Designing a minibinder against arsenate reductase

The surface this binder covers on a Rhodobacterales arsenate reductase is a patchwork of loops and helices, rich in arginine and small polar side chains.

Target sequence: MKIYGLKNCDTCRKALKSMEGSLMVDIRTDGMPEGLLEQAYAQFGSKLLNTRSTTWRGLSEEERGGEPLALLRAHPALMKRPLIERDGELFLGWDQNTRAALGVS

Starting binder, 90 residues: SKEKVEELFYKVKEYFIKERKRLKKEGKYDMYNMQDIVFNFAEKEAKKLGLSKKQLFFVMKFFEEYREMGDEELEEKEKDLEKRFLKALQ

All structures and outcomes here come from computational prediction, and none is measured. Each candidate is made from, and compared with, the best design so far, called the reference. Mutations always refer to the binder.

1. Is G70D worth making? Result: Probably not; binding is predicted to fall. The loop glycine only grazes target D10, and with aspartate the binder has no reliable placement. Charge repulsion or lost backbone flexibility could be responsible, but neither is established.

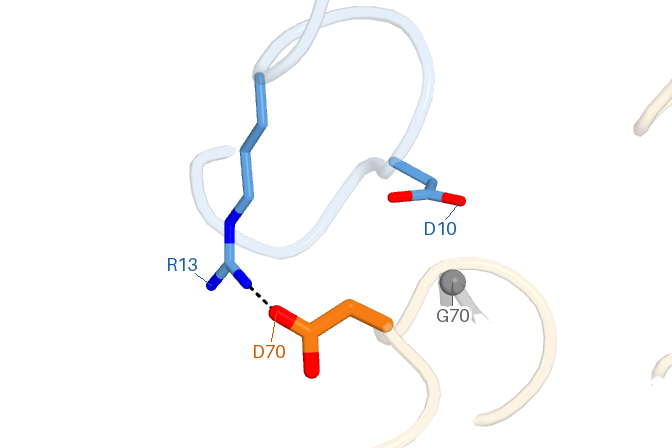
G70D near target D10 and R13, with the old side chain gray, the new one orange and target residues blue. These views use one predicted model apiece and draw its polar contacts as dashes; some don't hold up in repeat predictions, and the text doesn't count them.

2. What does D36S/M69L do to the strength of the complex? Result: Nothing notable is predicted. In helix 2, D36 rests against target R52 and forms a salt bridge with target R57; serine offers R57 a hydrogen bond instead. Loop residue 69 goes from brushing target N8 and D10 to packing against N8. The reference stays.

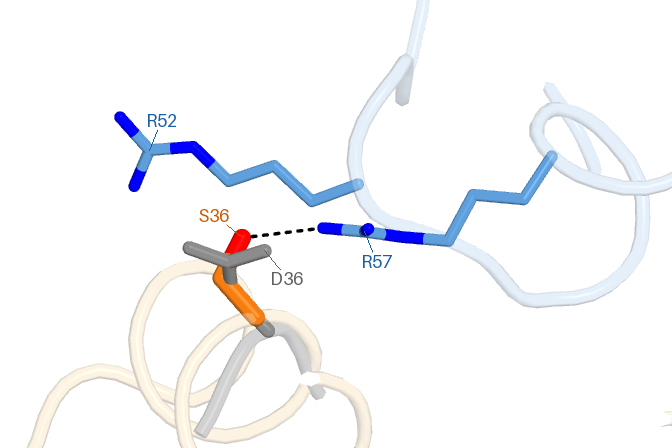
D36S with target R52 and R57.

3. Say we introduce N40E. Gain, loss, or no real change? Result: No real change in predicted binding. N40, in helix 2, only skims target R57, and glutamate makes no lasting contact despite its complementary charge.

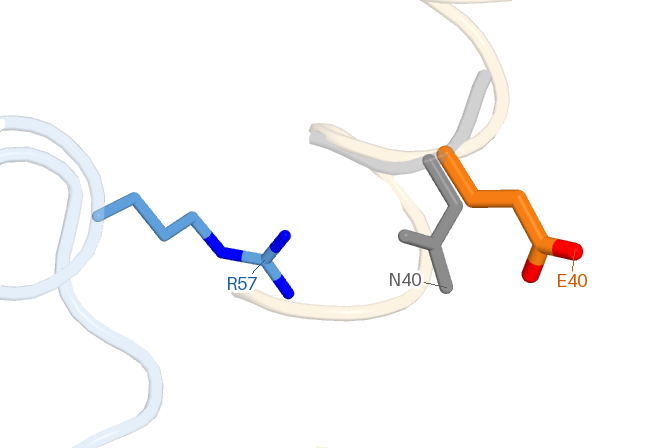
N40E with target R57.

4. True or false: F57I/E73I weakens binding. Result: False; it is predicted to bind better. In helix 3, isoleucine 57 covers target T54, R57 and G58, as phenylalanine did. In helix 4, residue 73 trades a salt bridge with target R13 for packing against it. Binder K53 gains a hydrogen bond to target R57's backbone and binder M60 meets target T54, while binder E65 loses its backbone bond to target N8. The helices may seat better, though neither mutation can be credited alone. Both enter the reference.

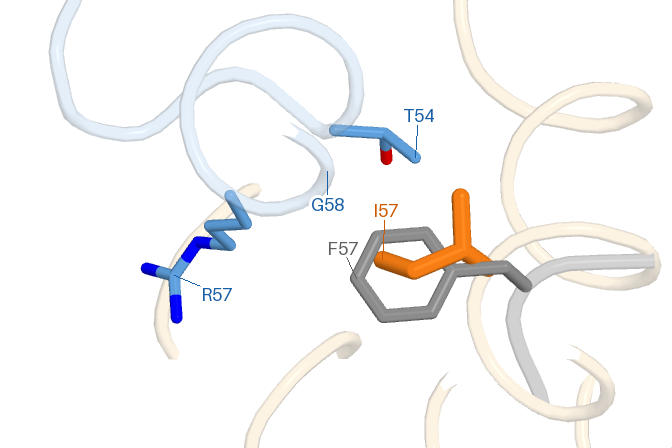
F57I with target T54, R57 and G58.

5. If we make E64D/E65N, do we lose affinity? Result: Yes, predicted affinity falls. From helix 3, E64 hydrogen-bonds to the backbone of target T54 and T55 and to the T55 side chain; the shorter aspartate reaches only T54. Residue 65's salt bridge with target R28 becomes a hydrogen bond, and binder K61 releases target T55. Shortening both side chains seems to thin this polar network.

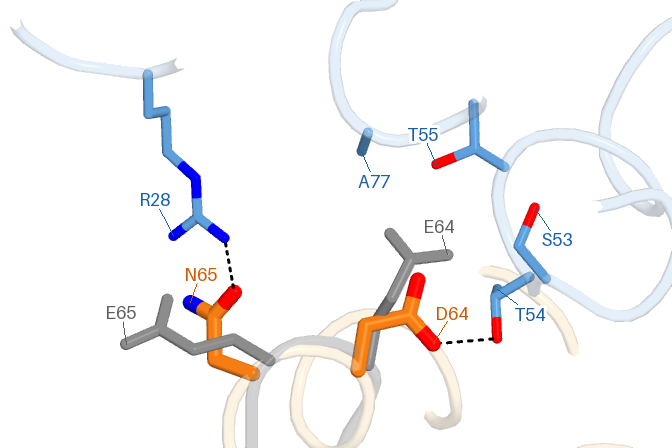
E64D/E65N with target R28, S53, T54, T55 and A77.

6. Is R67I worth making? Result: Probably, yes; a large gain in binding is predicted. R67, in helix 3, hydrogen-bonds to target T54, whereas isoleucine makes no persistent contact, so new contacts cannot explain the gain. In the starting design R67 lies near target R81, and removing a positive charge beside this basic surface may help. R67I joins the reference.

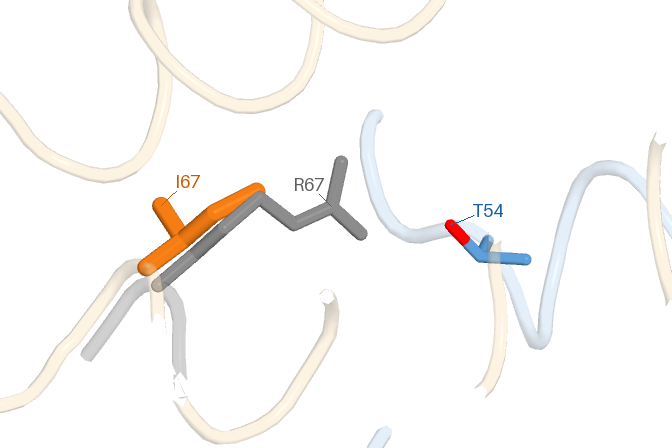
R67I with target T54.

7. What does Q35L/K53M do to the complex? Result: It weakens it sharply in the prediction. Leucine 35, in helix 2, still lies against target R52 but lacks glutamine's hydrogen bond to target N50. Methionine 53, in helix 3, loses lysine's bond to target R57's backbone. Binder E64 also loses its bond to target T55's backbone. These losses apparently outweigh removing the lysine's charge from near target R64.

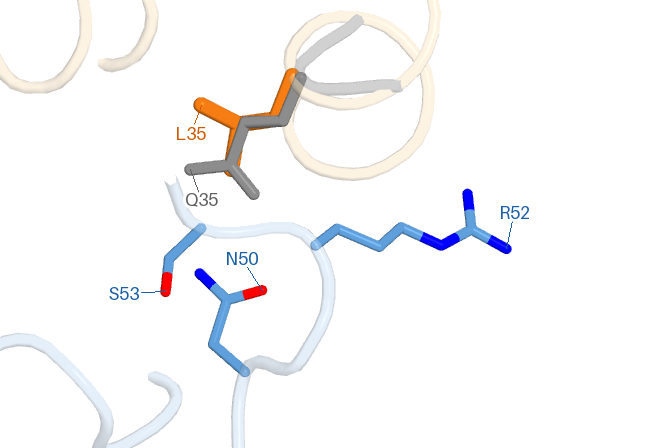
Q35L with target N50, R52 and S53.

8. Say we introduce Y32F/I57L. Gain, loss, or no real change? Result: A large predicted loss. Phenylalanine 32, in helix 2, keeps tyrosine's packing against target N50 and K80 but, lacking the hydroxyl, cannot bond to target R81's backbone. Leucine 57 retains only target G58, and binder K53 loses its hydrogen bond. Either conservative-looking swap could be costly.

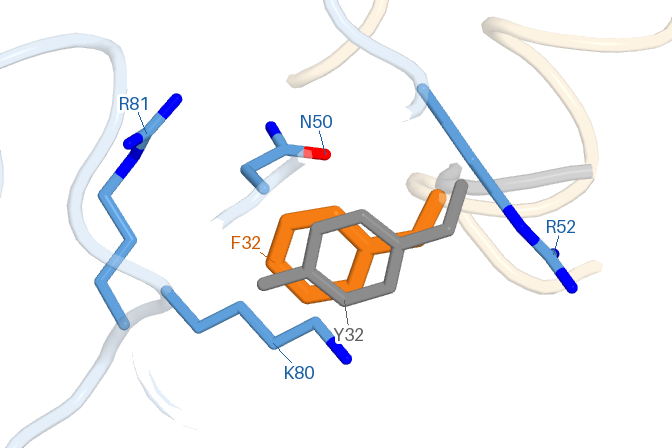
Y32F with target N50, R52, K80 and R81.

9. True or false: F39W/M69L weakens binding. Result: False; it is predicted to bind about as well. Tryptophan 39, in helix 2, leans on target R57 as phenylalanine does, and leucine 69 takes over methionine's contact with target N8. Both sites appear tolerant, but the reference stays.

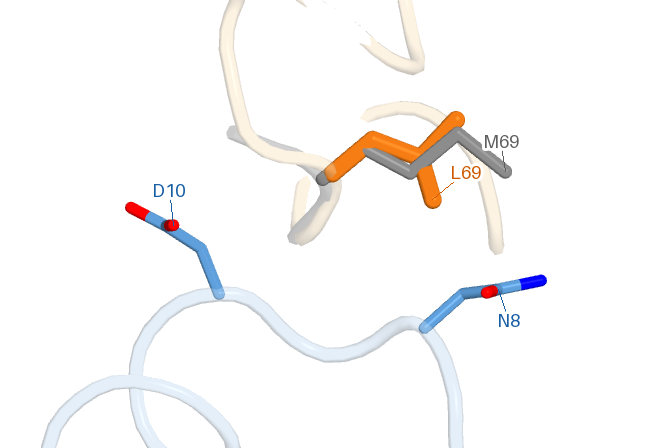
M69L with target N8 and D10.

10. If we make D36S/V38L, do we lose affinity? Result: No, we are predicted to gain it. Serine 36 gives up aspartate's salt bridges with target R52 and R57, and neither valine nor leucine at 38 steadily touches the target. The contacts do not explain the gain. Leucine might stabilize helix 2, but it is never tested alone. Both mutations are carried forward.

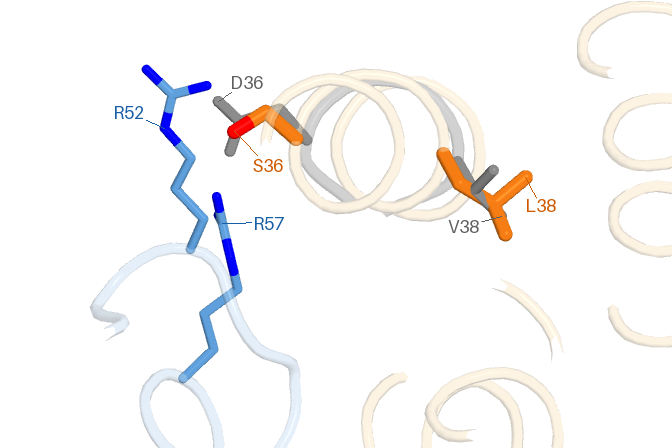
D36S/V38L with target R52 and R57.

11. Is N40D worth making? Result: Not for binding; no change is expected. Aspartate, like asparagine, only grazes target R57. As with glutamate, the charge seems too peripheral to matter.

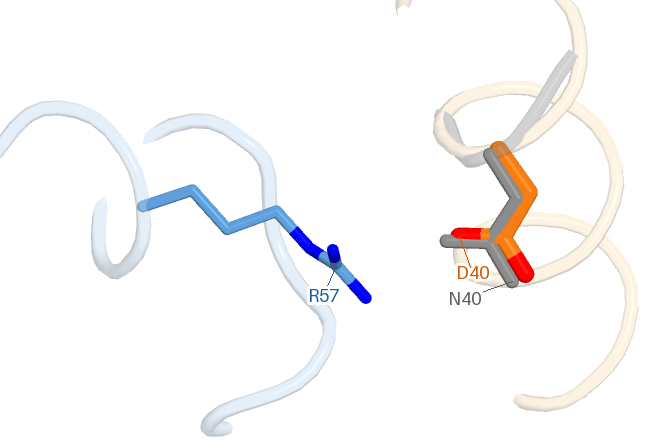
N40D with target R57.

12. What does Y32D/Q35Y do to the complex? Result: It is predicted to weaken it greatly. Aspartate 32 abandons target N50, K80 and R81 for R52. Tyrosine 35 still packs against target R52 and S53 but loses the hydrogen bond to N50. A new salt bridge from binder E65 to target R28 apparently cannot compensate.

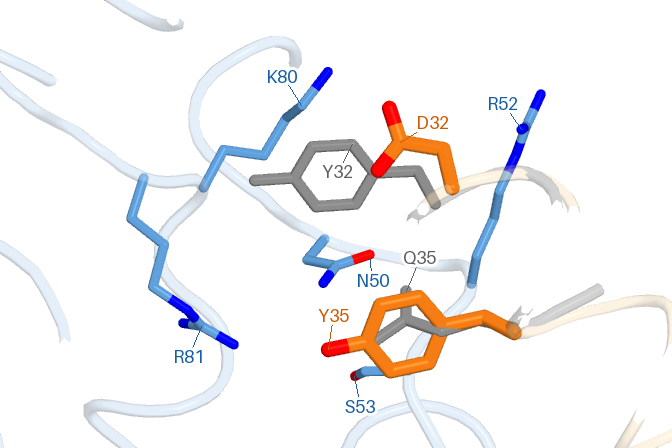
Y32D/Q35Y with target N50, R52, S53, K80 and R81.

13. Say we introduce I57F/E68D. Gain, loss, or no real change? Result: A predicted loss. Phenylalanine 57 touches the same target residues as isoleucine. Aspartate 68, in helix 3, keeps glutamate's packing against target C9, backbone bond with D10 and salt bridge with R81. Binder K53, however, loses its bond to target R57, perhaps because the bulkier ring shifts the helix.

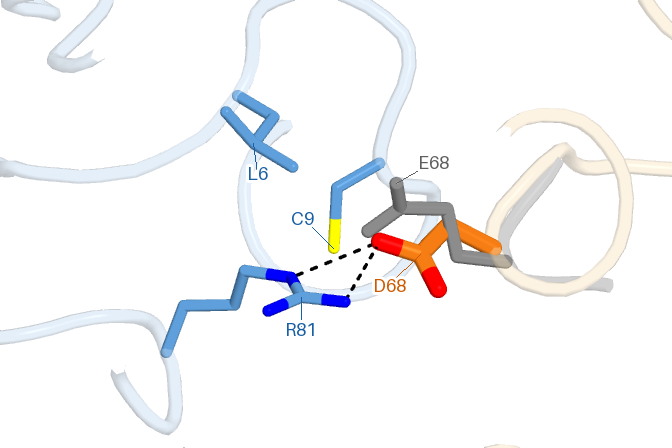
E68D with target L6, C9 and R81.

14. True or false: Q35L/E68M weakens binding. Result: True; it is predicted to bind far less well. No trustworthy pose emerges, so the new contacts are unknown. Chemically, leucine cannot supply Q35's hydrogen bond to target N50, nor methionine E68's salt bridge with target R81.

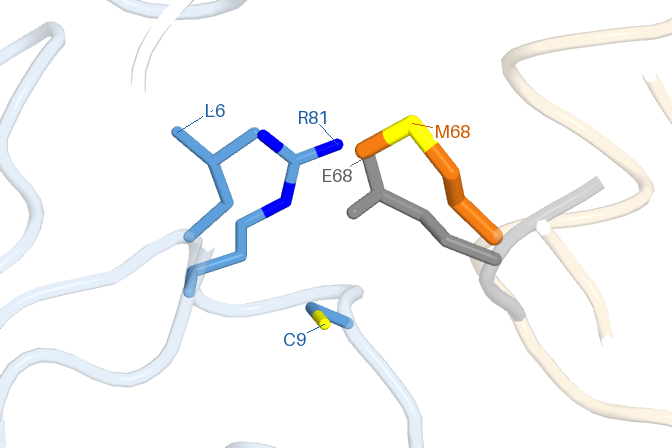
E68M with target L6, C9 and R81.

15. If we make Q35L/E68D, do we lose affinity? Result: Yes, predicted affinity falls steeply. Aspartate 68 again preserves glutamate's contacts, while leucine 35 packs against target R52 and S53 without bonding to N50. Suspicion falls on that missing bond, although Q35L is never isolated.

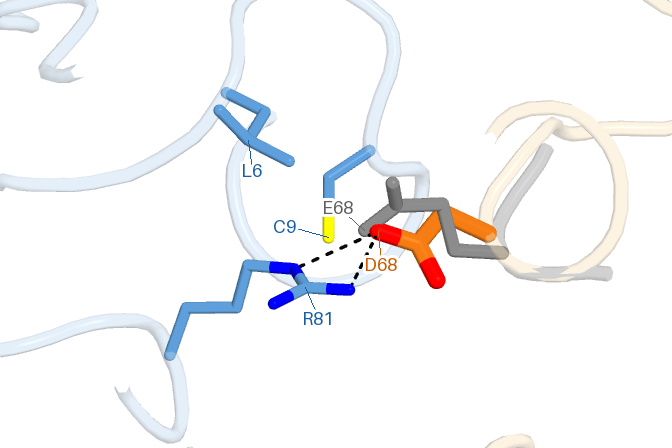
E68D with target L6, C9 and R81.

16. Is Y32R worth making? Result: Probably not; a large fall in binding is predicted. Residue 32 leaves target N50, K80 and R81 for R52, and binder Q35 slips off target S53. This single mutation shows the tyrosine's value: arginine lacks its ring and probably suits these positive neighbours poorly.

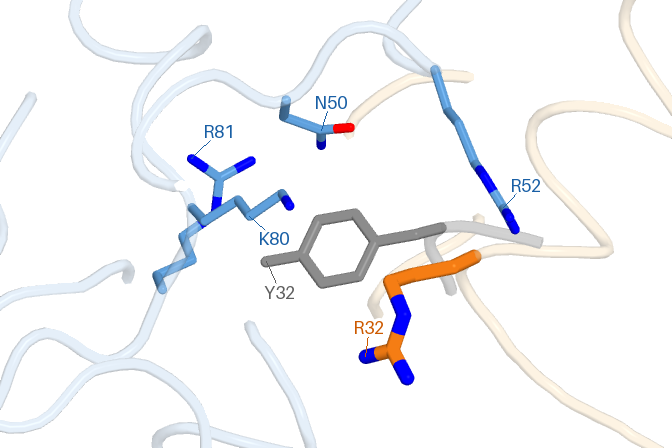
Y32R with target N50, R52, K80 and R81.

17. What does M60D do to the complex? Result: It weakens it in the prediction. M60, in helix 3, rests against target T54. Aspartate keeps that contact and adds a hydrogen bond, but binder K53 loses its own to target R57. The cost of shielding a charge from water may exceed the new bond's worth.

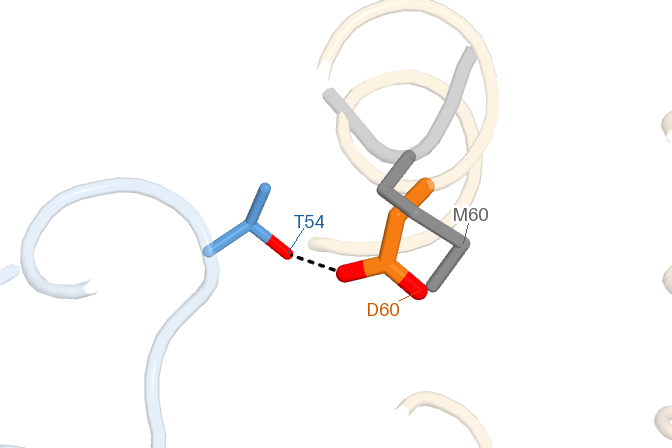
M60D with target T54.

18. Say we introduce M31A/Y32E. Gain, loss, or no real change? Result: A predicted loss. Alanine 31 drops methionine's glancing contact with target C9 and R81. Glutamate 32 replaces tyrosine's contacts with a salt bridge to target K80, and binder Q35 releases target N50 and S53. The charge pairing may soften the loss, but seems a poor substitute for tyrosine.

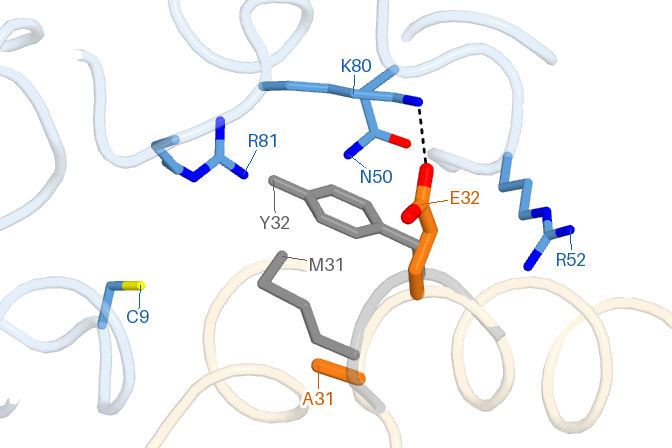
M31A/Y32E with target C9, N50, R52, K80 and R81.

19. True or false: K53L/M60Y weakens binding. Result: True; it is predicted to bind far less well. Leucine 53 cannot hydrogen-bond to target R57's backbone. Tyrosine 60 still meets target T54, but binder I57 comes away from target T54 and G58, suggesting that the ring crowds this patch.

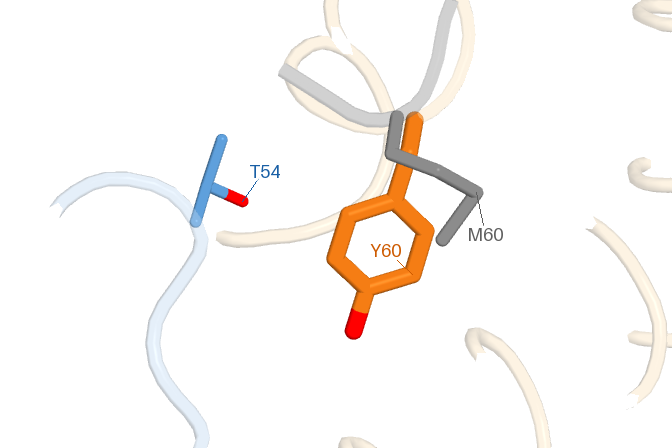
M60Y with target T54.

The best design is candidate 10, which carries D36S/V38L/F57I/R67I/E73I and is predicted to bind far better than the start, with a confidently modelled interface.

Final sequence: SKEKVEELFYKVKEYFIKERKRLKKEGKYDMYNMQSILFNFAEKEAKKLGLSKKQLIFVMKFFEEYIEMGDEILEEKEKDLEKRFLKALQ

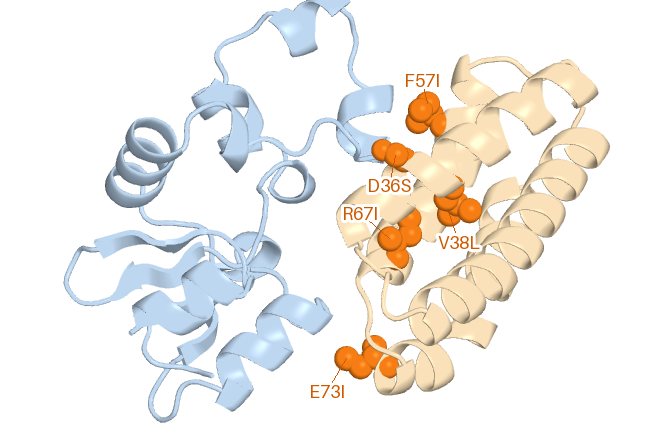
The final complex, with the target pale blue, the binder pale orange and side chains that differ from the start as orange spheres.

What does this target want from a binder? In helix 2, the predictions favor tyrosine at 32, packing against target N50 and K80 and bonding to R81's backbone, and glutamine at 35, bonding to N50. An aromatic ring at 39 covers target R57. In helix 3, they favor lysine at 53 for target R57's backbone, isoleucine at 57 and methionine at 60 against the target T54 patch, and glutamates at 64 and 68 for target T54, T55 and R81. Nonpolar residues at 69 and 73 suit target N8 and R13. Much of this rests on paired mutations, so individual contributions remain uncertain.

The predictions discourage arginine at 32 or 67, aspartate at 60 or 70, and trading the hydrogen-bonding side chains at 35 and 53 for hydrophobic ones. Although this surface is basic, extra acids bring no predicted gain, whereas well-placed hydrogen bonds and close packing appear to hold the interface together.